# Engineering a minibinder against a bacterial Ig-like protein

The target is a bacterial Ig-like domain-containing protein from Veronia.

Target sequence: MKKFVTTAAMILASTFAFSASALDMKVIPNSGSAWVEVHNNGVPVAGATVTVDGNSYTTPESGLLFVRISDDEDDRYVFTAEDMAGNKVSKTRLVYKD

Starting binder sequence: NEEEEEEEATEEGIKRRLEELMKEDRALPAGLVEQFLKLPDDGKSEFIEGIAEFIKDSKKNIKRADDPEELLKDVEIFERILEIIKDMKALQ

Folding the sequences together gives this model.
Amino acid sequence: MKKFVTTAAMILASTFAFSASALDMKVIPNSGSAWVEVHNNGVPVAGATVTVDGNSYTTPESGLLFVRISDDEDDRYVFTAEDMAGNKVSKTRLVYKD
Amino acid sequence: NEEEEEEEATEEGIKRRLEELMKEDRALPAGLVEQFLKLPDDGKSEFIEGIAEFIKDSKKNIKRADDPEELLKDVEIFERILEIIKDMKALQ
């Protein structure tokens, strides 16, 4: 247990500092939900604001969020991420009911 | 076979497998393992079941995805993470 926590922390702490503005977001839809990754040149972005379906979420250190979305019907949702520098990226994804 | 599976399930084998995954996709494997490790034991079991359900659901709906090839690639990463976190839990 303790070694796995240390190993994972060391891997996560290898985050690089980047000056380039290449904010990107990956949205992986599930039934009524989605996993959202926010990164900049492959580096996770903590503290980014993700908005979808009228709700806002803040990315943790991993840059990975799990968000729940209303699933009354299959629909396309616009996901928007904004980092602390004001950079924005948007993607539209189908989120199916079931 | 059994010897290979035993080496893969050791702490060192798990570390190597996770490091390999992070070279392919840095954010997704790291984020999933971080969330898993923060959970109490019963929460870990539920997380494993949730990842398994996600994989099953994604495969069922692959033809409806906006980018089926990308989704399949992501599903493969989830499958490899699922085996890693199962092995982590088994070593506790």

All structures and binding outcomes described here are computed predictions, and none has been measured experimentally.

## Polar contacts along the target's strands

The first design makes the mutation Q35->N in binder helix 3 and is predicted to bind much worse. Q35 hydrogen-bonds to the backbone of target L64, whereas the mutant cannot be placed reliably on the target. Asparagine keeps the amide but is one methylene shorter, so it may fail to reach a bond that matters in this sequence. The starting binder remains the parent sequence, the best so far and the basis for further mutations.

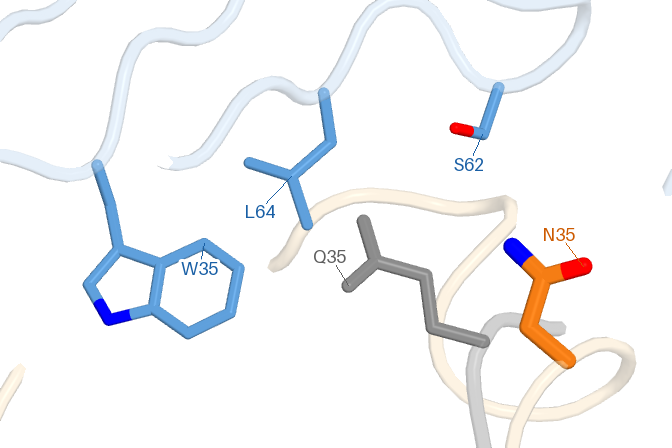
Binder Q35->N near target W35, S62 and L64, overlaid on the earlier pose, with the old side chain gray, the new one orange and target residues blue. The close-ups each come from a single predicted structure, whose polar contacts are dashed; some don't hold up in repeat predictions, and the text doesn't count them.

With D74->F in binder helix 5, predicted binding is far weaker. The aspartate forms a salt bridge with target K26 and rests against target I28, while the mutant has no dependable binding geometry. Phenylalanine could suit the nonpolar isoleucine, but it cannot pair with the lysine's charge, which is probably the more important role.

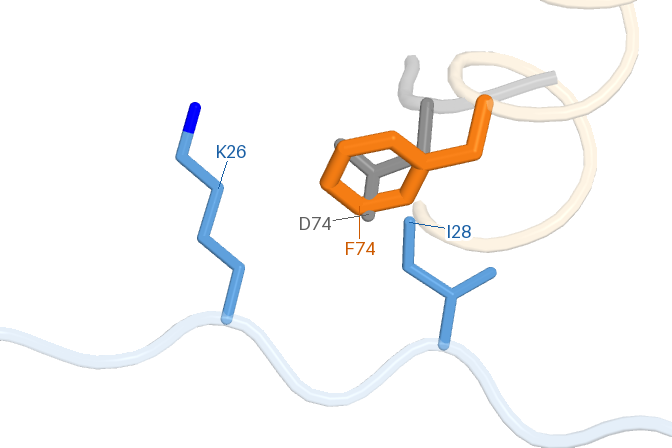
Binder D74->F beside target K26 and I28.

N61->V, in binder helix 4, is predicted to destabilize the complex greatly. N61 lies against target Y96, and with valine the binder's placement becomes uncertain. A branched, nonpolar side chain may fit this site poorly, although the original contact alone does not explain so large an effect.

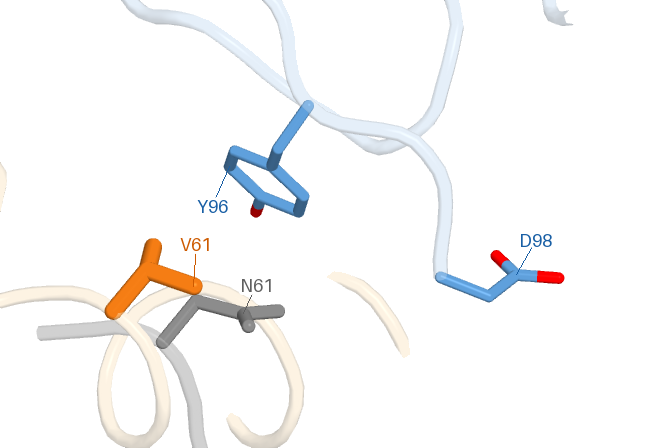
Binder N61->V beside target Y96 and D98.

Combining Q35->N with D66->E, in the binder loop after helix 4, gives a design predicted to bind much worse. D66 pairs with target R76, touches R93 and hydrogen-bonds to the backbone of L94. The mutant yields no trustworthy complex to compare. Since Q35->N alone causes a large loss, the glutamate cannot be blamed, and the parent sequence stays unchanged.

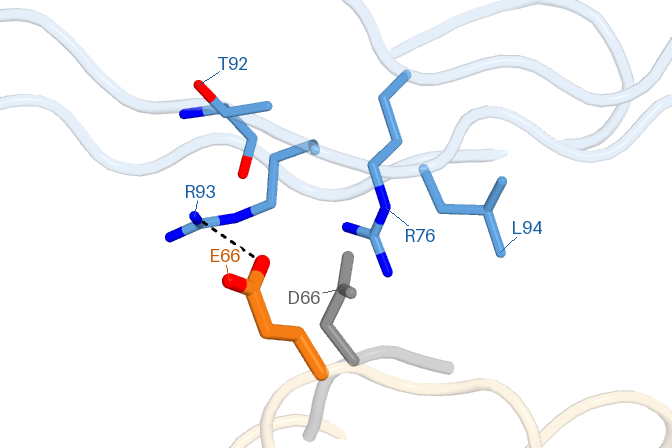
Binder D66->E among target R76, T92, R93 and L94.

## The surfaces around target H39 and N30

The next design introduces A27->I in binder helix 3, and the modelled interface improves. Alanine reaches only target E37, while isoleucine also meets H39 and P44. Its larger hydrocarbon side chain probably fills space against the histidine and proline rings. This design becomes the parent sequence.

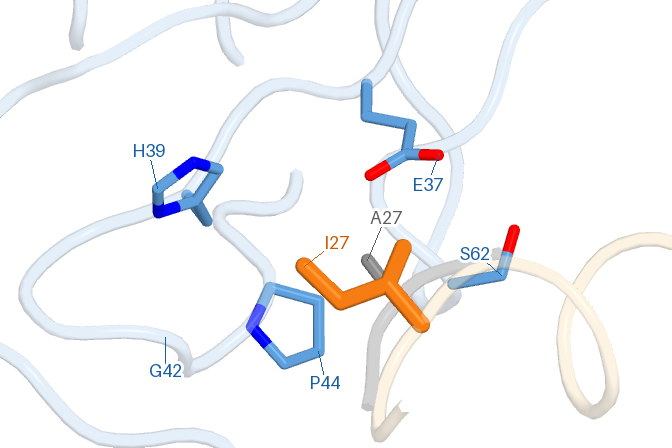
Binder A27->I with target E37, H39, G42, P44 and S62.

S58->M in binder helix 4 and E79->K in helix 5 together make predicted binding stronger. S58 only grazes target P29 and Y96, whereas M58 hydrogen-bonds through its backbone to target N30. Position 79 has no lasting target contact before or after. Nearby, binder N61 gains hydrogen bonds to target N30 and S31, and binder F54 meets target F66.

In exchange, binder L28 and E34 lose their packing against target I28 and L12, respectively, and binder Q35 loses its bond to target L64. Helix 4 seems to settle more closely at some cost to helix 3, though neither mutation can be credited alone. Both are carried forward.

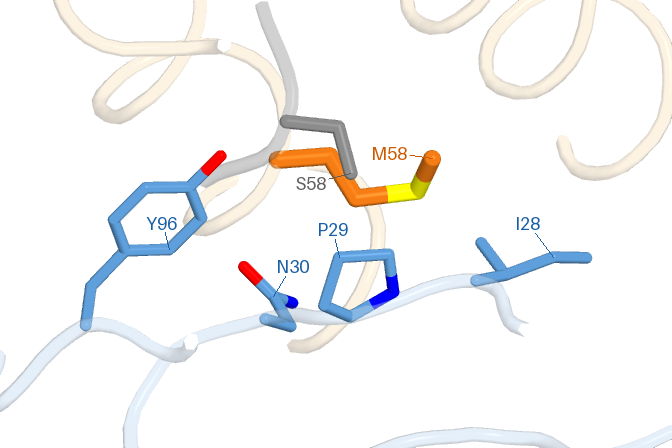
Binder S58->M with target I28, P29, N30 and Y96.

## The target's N-terminal segment and the binding rim

When E34->W in binder helix 3 accompanies F78->Y in helix 5, the modelled interface deteriorates sharply. E34 only brushes target L12 and S62, while tryptophan lies across target V5, A8, A9 and L12. Y78 retains the packing of F78 against target I28 and W35 and adds a hydrogen bond to W35. Binder K15 and L91 also gain contacts with target T7 and F4, respectively. These gains do not explain the loss, but they show that added contacts need not improve a prediction. Neither mutation is kept.

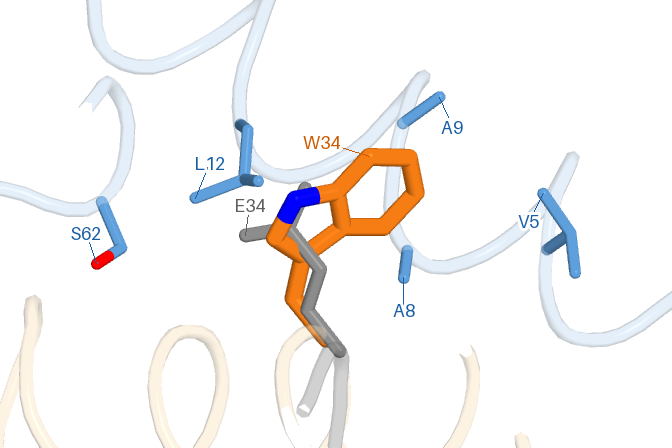
Binder E34->W with target V5, A8, A9, L12 and S62.

A design carrying I14->V in binder helix 2 and E70->W in helix 5 is predicted to bind worse. The shorter valine gives up the contact of I14 with target F4. E70 lightly touches target K26, whereas tryptophan finds no stable partner. Binder L28 regains target I28, but the lost packing or the lost negative charge may outweigh this, and the parent sequence is retained.

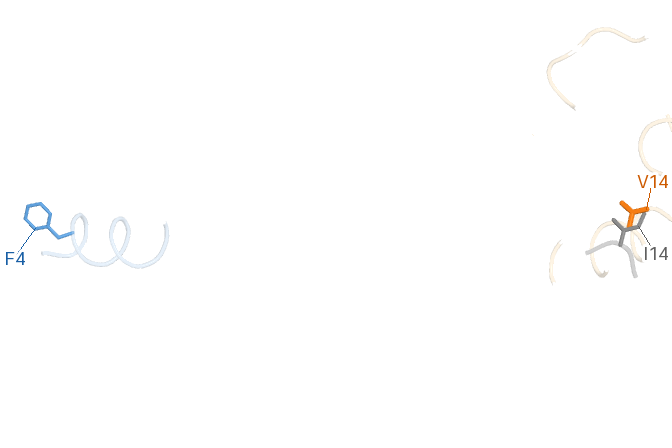
Binder I14->V beside target F4.

With binder mutations I14->L and I27->R, predicted binding is much weaker. Leucine, like valine, loses target F4, suggesting that this contact depends on isoleucine's shape. R27 still lies against target E37, H39 and P44 and adds G42, but forms no salt bridge with E37. Binder Q35 also loses its packing against target W35. An unpaired charge at position 27 may be costly, although the two mutations cannot be separated. Both are discarded.

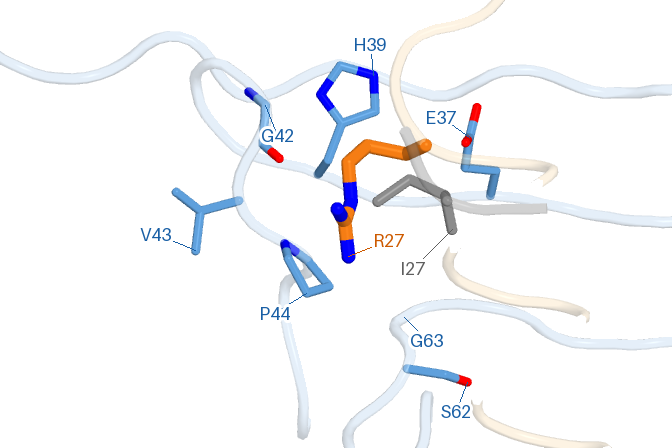
Binder I27->R with nearby target residues including E37, H39, G42 and P44.

## Charged sites and neighboring helix positions

R64->K, in binder helix 4, is predicted to stabilize the complex. Both residues form a salt bridge with target D74 and lean against target Y96, so the contacts do not reveal why lysine is preferred. Its smaller charged group may simply fit more easily. K64 joins the parent sequence.

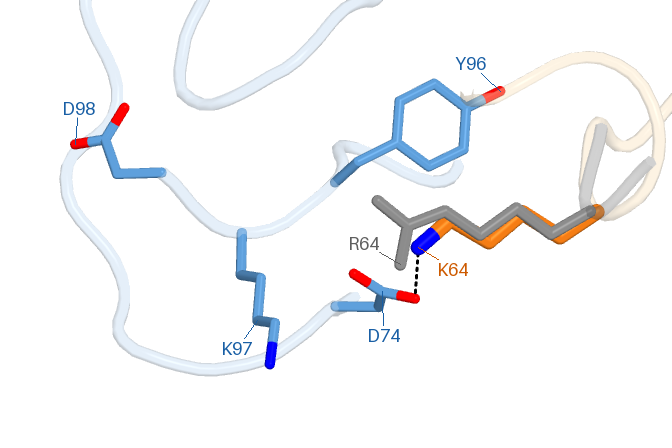
Binder R64->K with target D74, Y96, K97 and D98.

D25->I, in the binder loop before helix 3, is predicted to destabilize the complex severely. D25 forms a salt bridge with target K26 while sitting near the like charge of target E37. Isoleucine hardly reaches either. The attraction to lysine appears to be worth more than relief from the repulsion, and D25 stays.

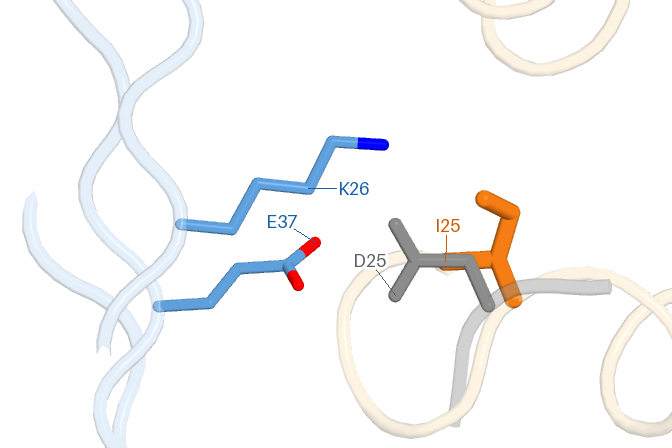
Binder D25->I beside target K26 and E37.

Pairing G31->L in binder helix 3 with M88->N in helix 5 makes predicted binding far weaker. Glycine scarcely meets target S62 and L64, while leucine presses against both. Neither residue at position 88 holds a target contact. The binder shifts, separating its Q35 from target W35 and breaking the hydrogen bond from its N61 to target N30. Bulk at position 31 may displace the binder, though asparagine could also weaken helix 5. The design is set aside.

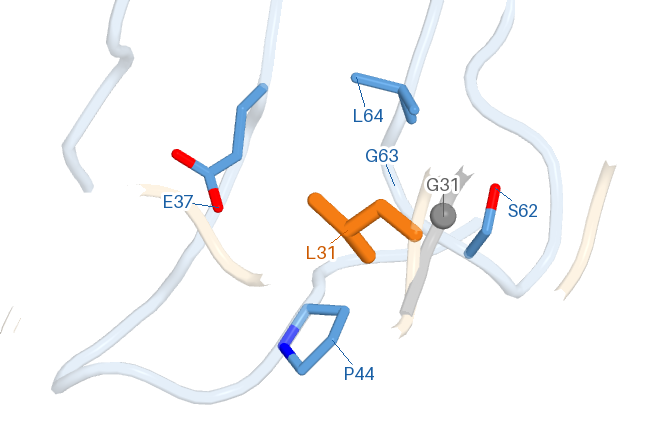
Binder G31->L near target E37, P44, S62, G63 and L64, with the old binder overlaid on the new pose.

The binder mutation M88->L leaves predicted binding about the same. Methionine has no persistent target contact, and leucine merely grazes target F4. A conservative exchange at the periphery plausibly matters little, and the parent sequence keeps M88.

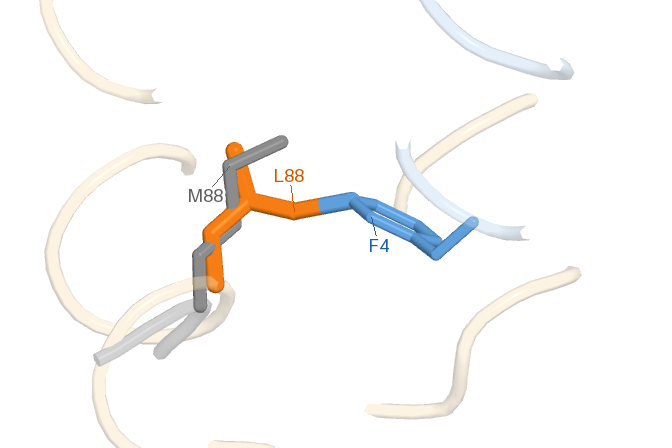
Binder M88->L beside target F4.

With I51->V in binder helix 4 and D66->E in the following loop, the design is predicted to bind about as well as the parent sequence. Position 51 makes no regular target contact in either form. E66 preserves the salt bridge to target R76 and the hydrogen bond to the backbone of target L94, and adds packing against L94. Either acid therefore seems able to serve here, but neither mutation is adopted.

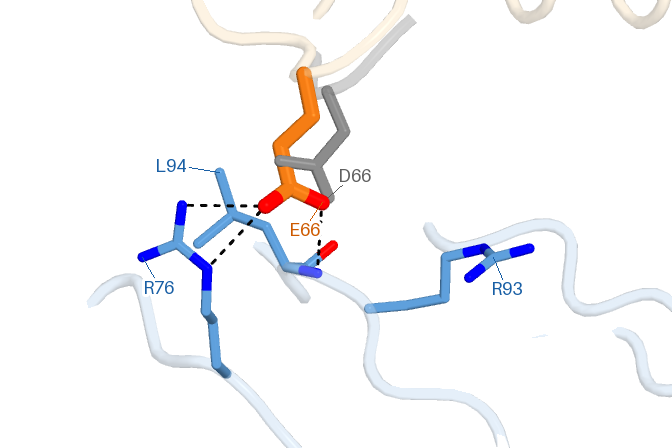
Binder D66->E with target R76, R93 and L94.

## Side-chain fit at target N30, W35 and H39

On making N61->Q in binder helix 4, the modelled interface deteriorates greatly. N61 hydrogen-bonds to target N30 and S31 and rests on Y96. Glutamine touches N30 and Y96 but makes neither bond, probably because its extra methylene misplaces the amide. Together with the valine result, this suggests that the site needs both the size and the polarity of asparagine, which is retained.

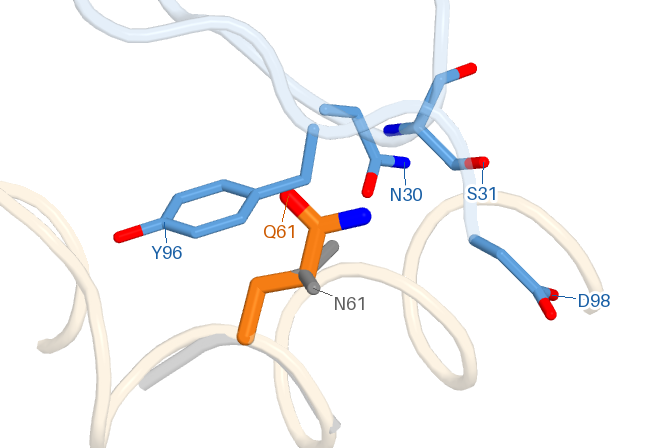
Binder N61->Q with target N30, S31, Y96 and D98.

Q35->N and L37->Q, both in binder helix 3, leave predicted binding essentially unchanged. Q35 now lies against target W35, which asparagine only skims, and position 37 has no sustained target contact either way. The contrast with the first design may arise because this parent sequence already lacks the bond from Q35 to target L64, so shortening costs less. Compensation by L37->Q cannot be excluded. Neither mutation is carried forward.

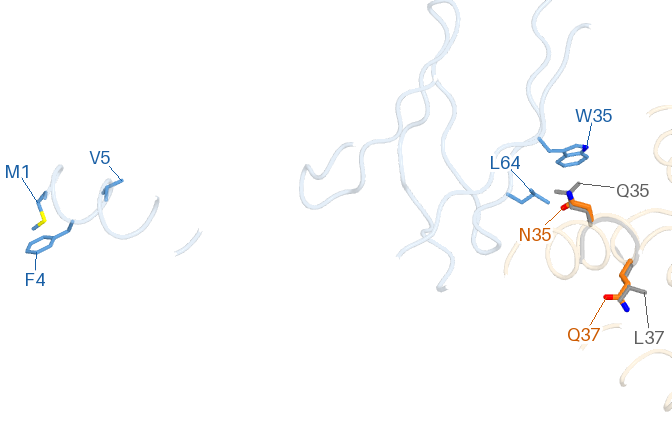
Binder Q35->N and L37->Q with target M1, F4, V5, W35 and L64.

The design with I27->Y in binder helix 3 is predicted to bind worse. Tyrosine keeps target H39, touches G42 and hydrogen-bonds to its backbone, but gives up E37 and P44. Binder Q35 recovers its bond to target L64, and binder F54 gains contact with target I28. These additions apparently do not replace the compact fit of isoleucine, so I27 stays.

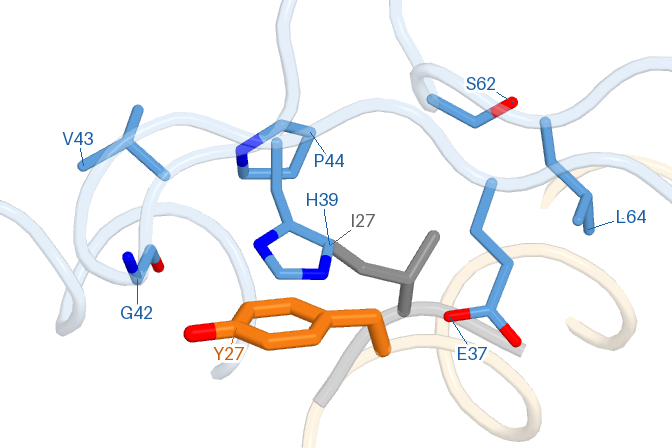
Binder I27->Y with nearby target residues including E37, H39, G42 and P44.

## The interface as a whole

The best design carries A27->I, S58->M, R64->K and E79->K. It is predicted to bind far better than the starting binder, and its interface is modelled with confidence.

Final binder sequence: NEEEEEEEATEEGIKRRLEELMKEDRILPAGLVEQFLKLPDDGKSEFIEGIAEFIKDMKKNIKKADDPEELLKDVEIFKRILEIIKDMKALQ

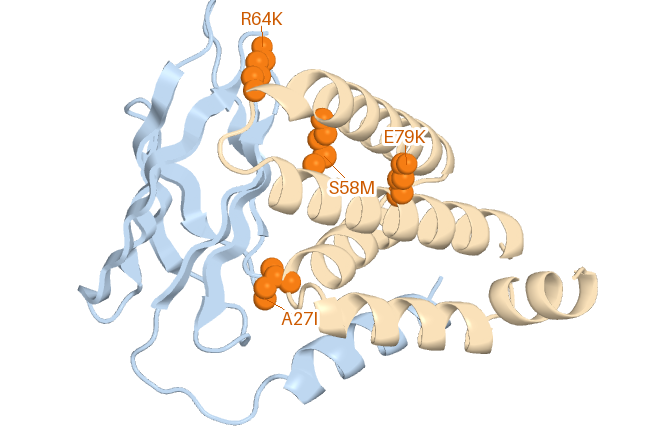
The final complex, with the target pale blue, the binder pale orange and side chains that differ from the start shown as orange spheres.

The predictions favor a binder that covers the target's strands with nonpolar side chains. Binder L28, L32, F54 and F78 together cover target I28, W35, L64 and F66. Beside this patch, isoleucine is the preferred residue among those tried at binder position 27, where it spans target E37, H39 and P44. Target N30 takes hydrogen bonds from the binder backbone at F54 and M58, the latter introduced together with K79, while the short amide of binder N61 bonds to both target N30 and S31.

Around this core, the predictions favor complementary charges. Acidic residues at binder positions 25, 70 and 74 pair with target K26, an acid at 66 pairs with target R76, and lysine at 64 pairs with target D74. They disfavor hydrophobic replacements for binder D25 or D74, valine or glutamine at 61, and tyrosine at 27, as well as shortening Q35 while it bonds to the target backbone. Bulk at binder position 31, arginine at 27, substitutions at 14 and the combination of W34 with Y78 also warrant caution, although that evidence comes only from paired mutations.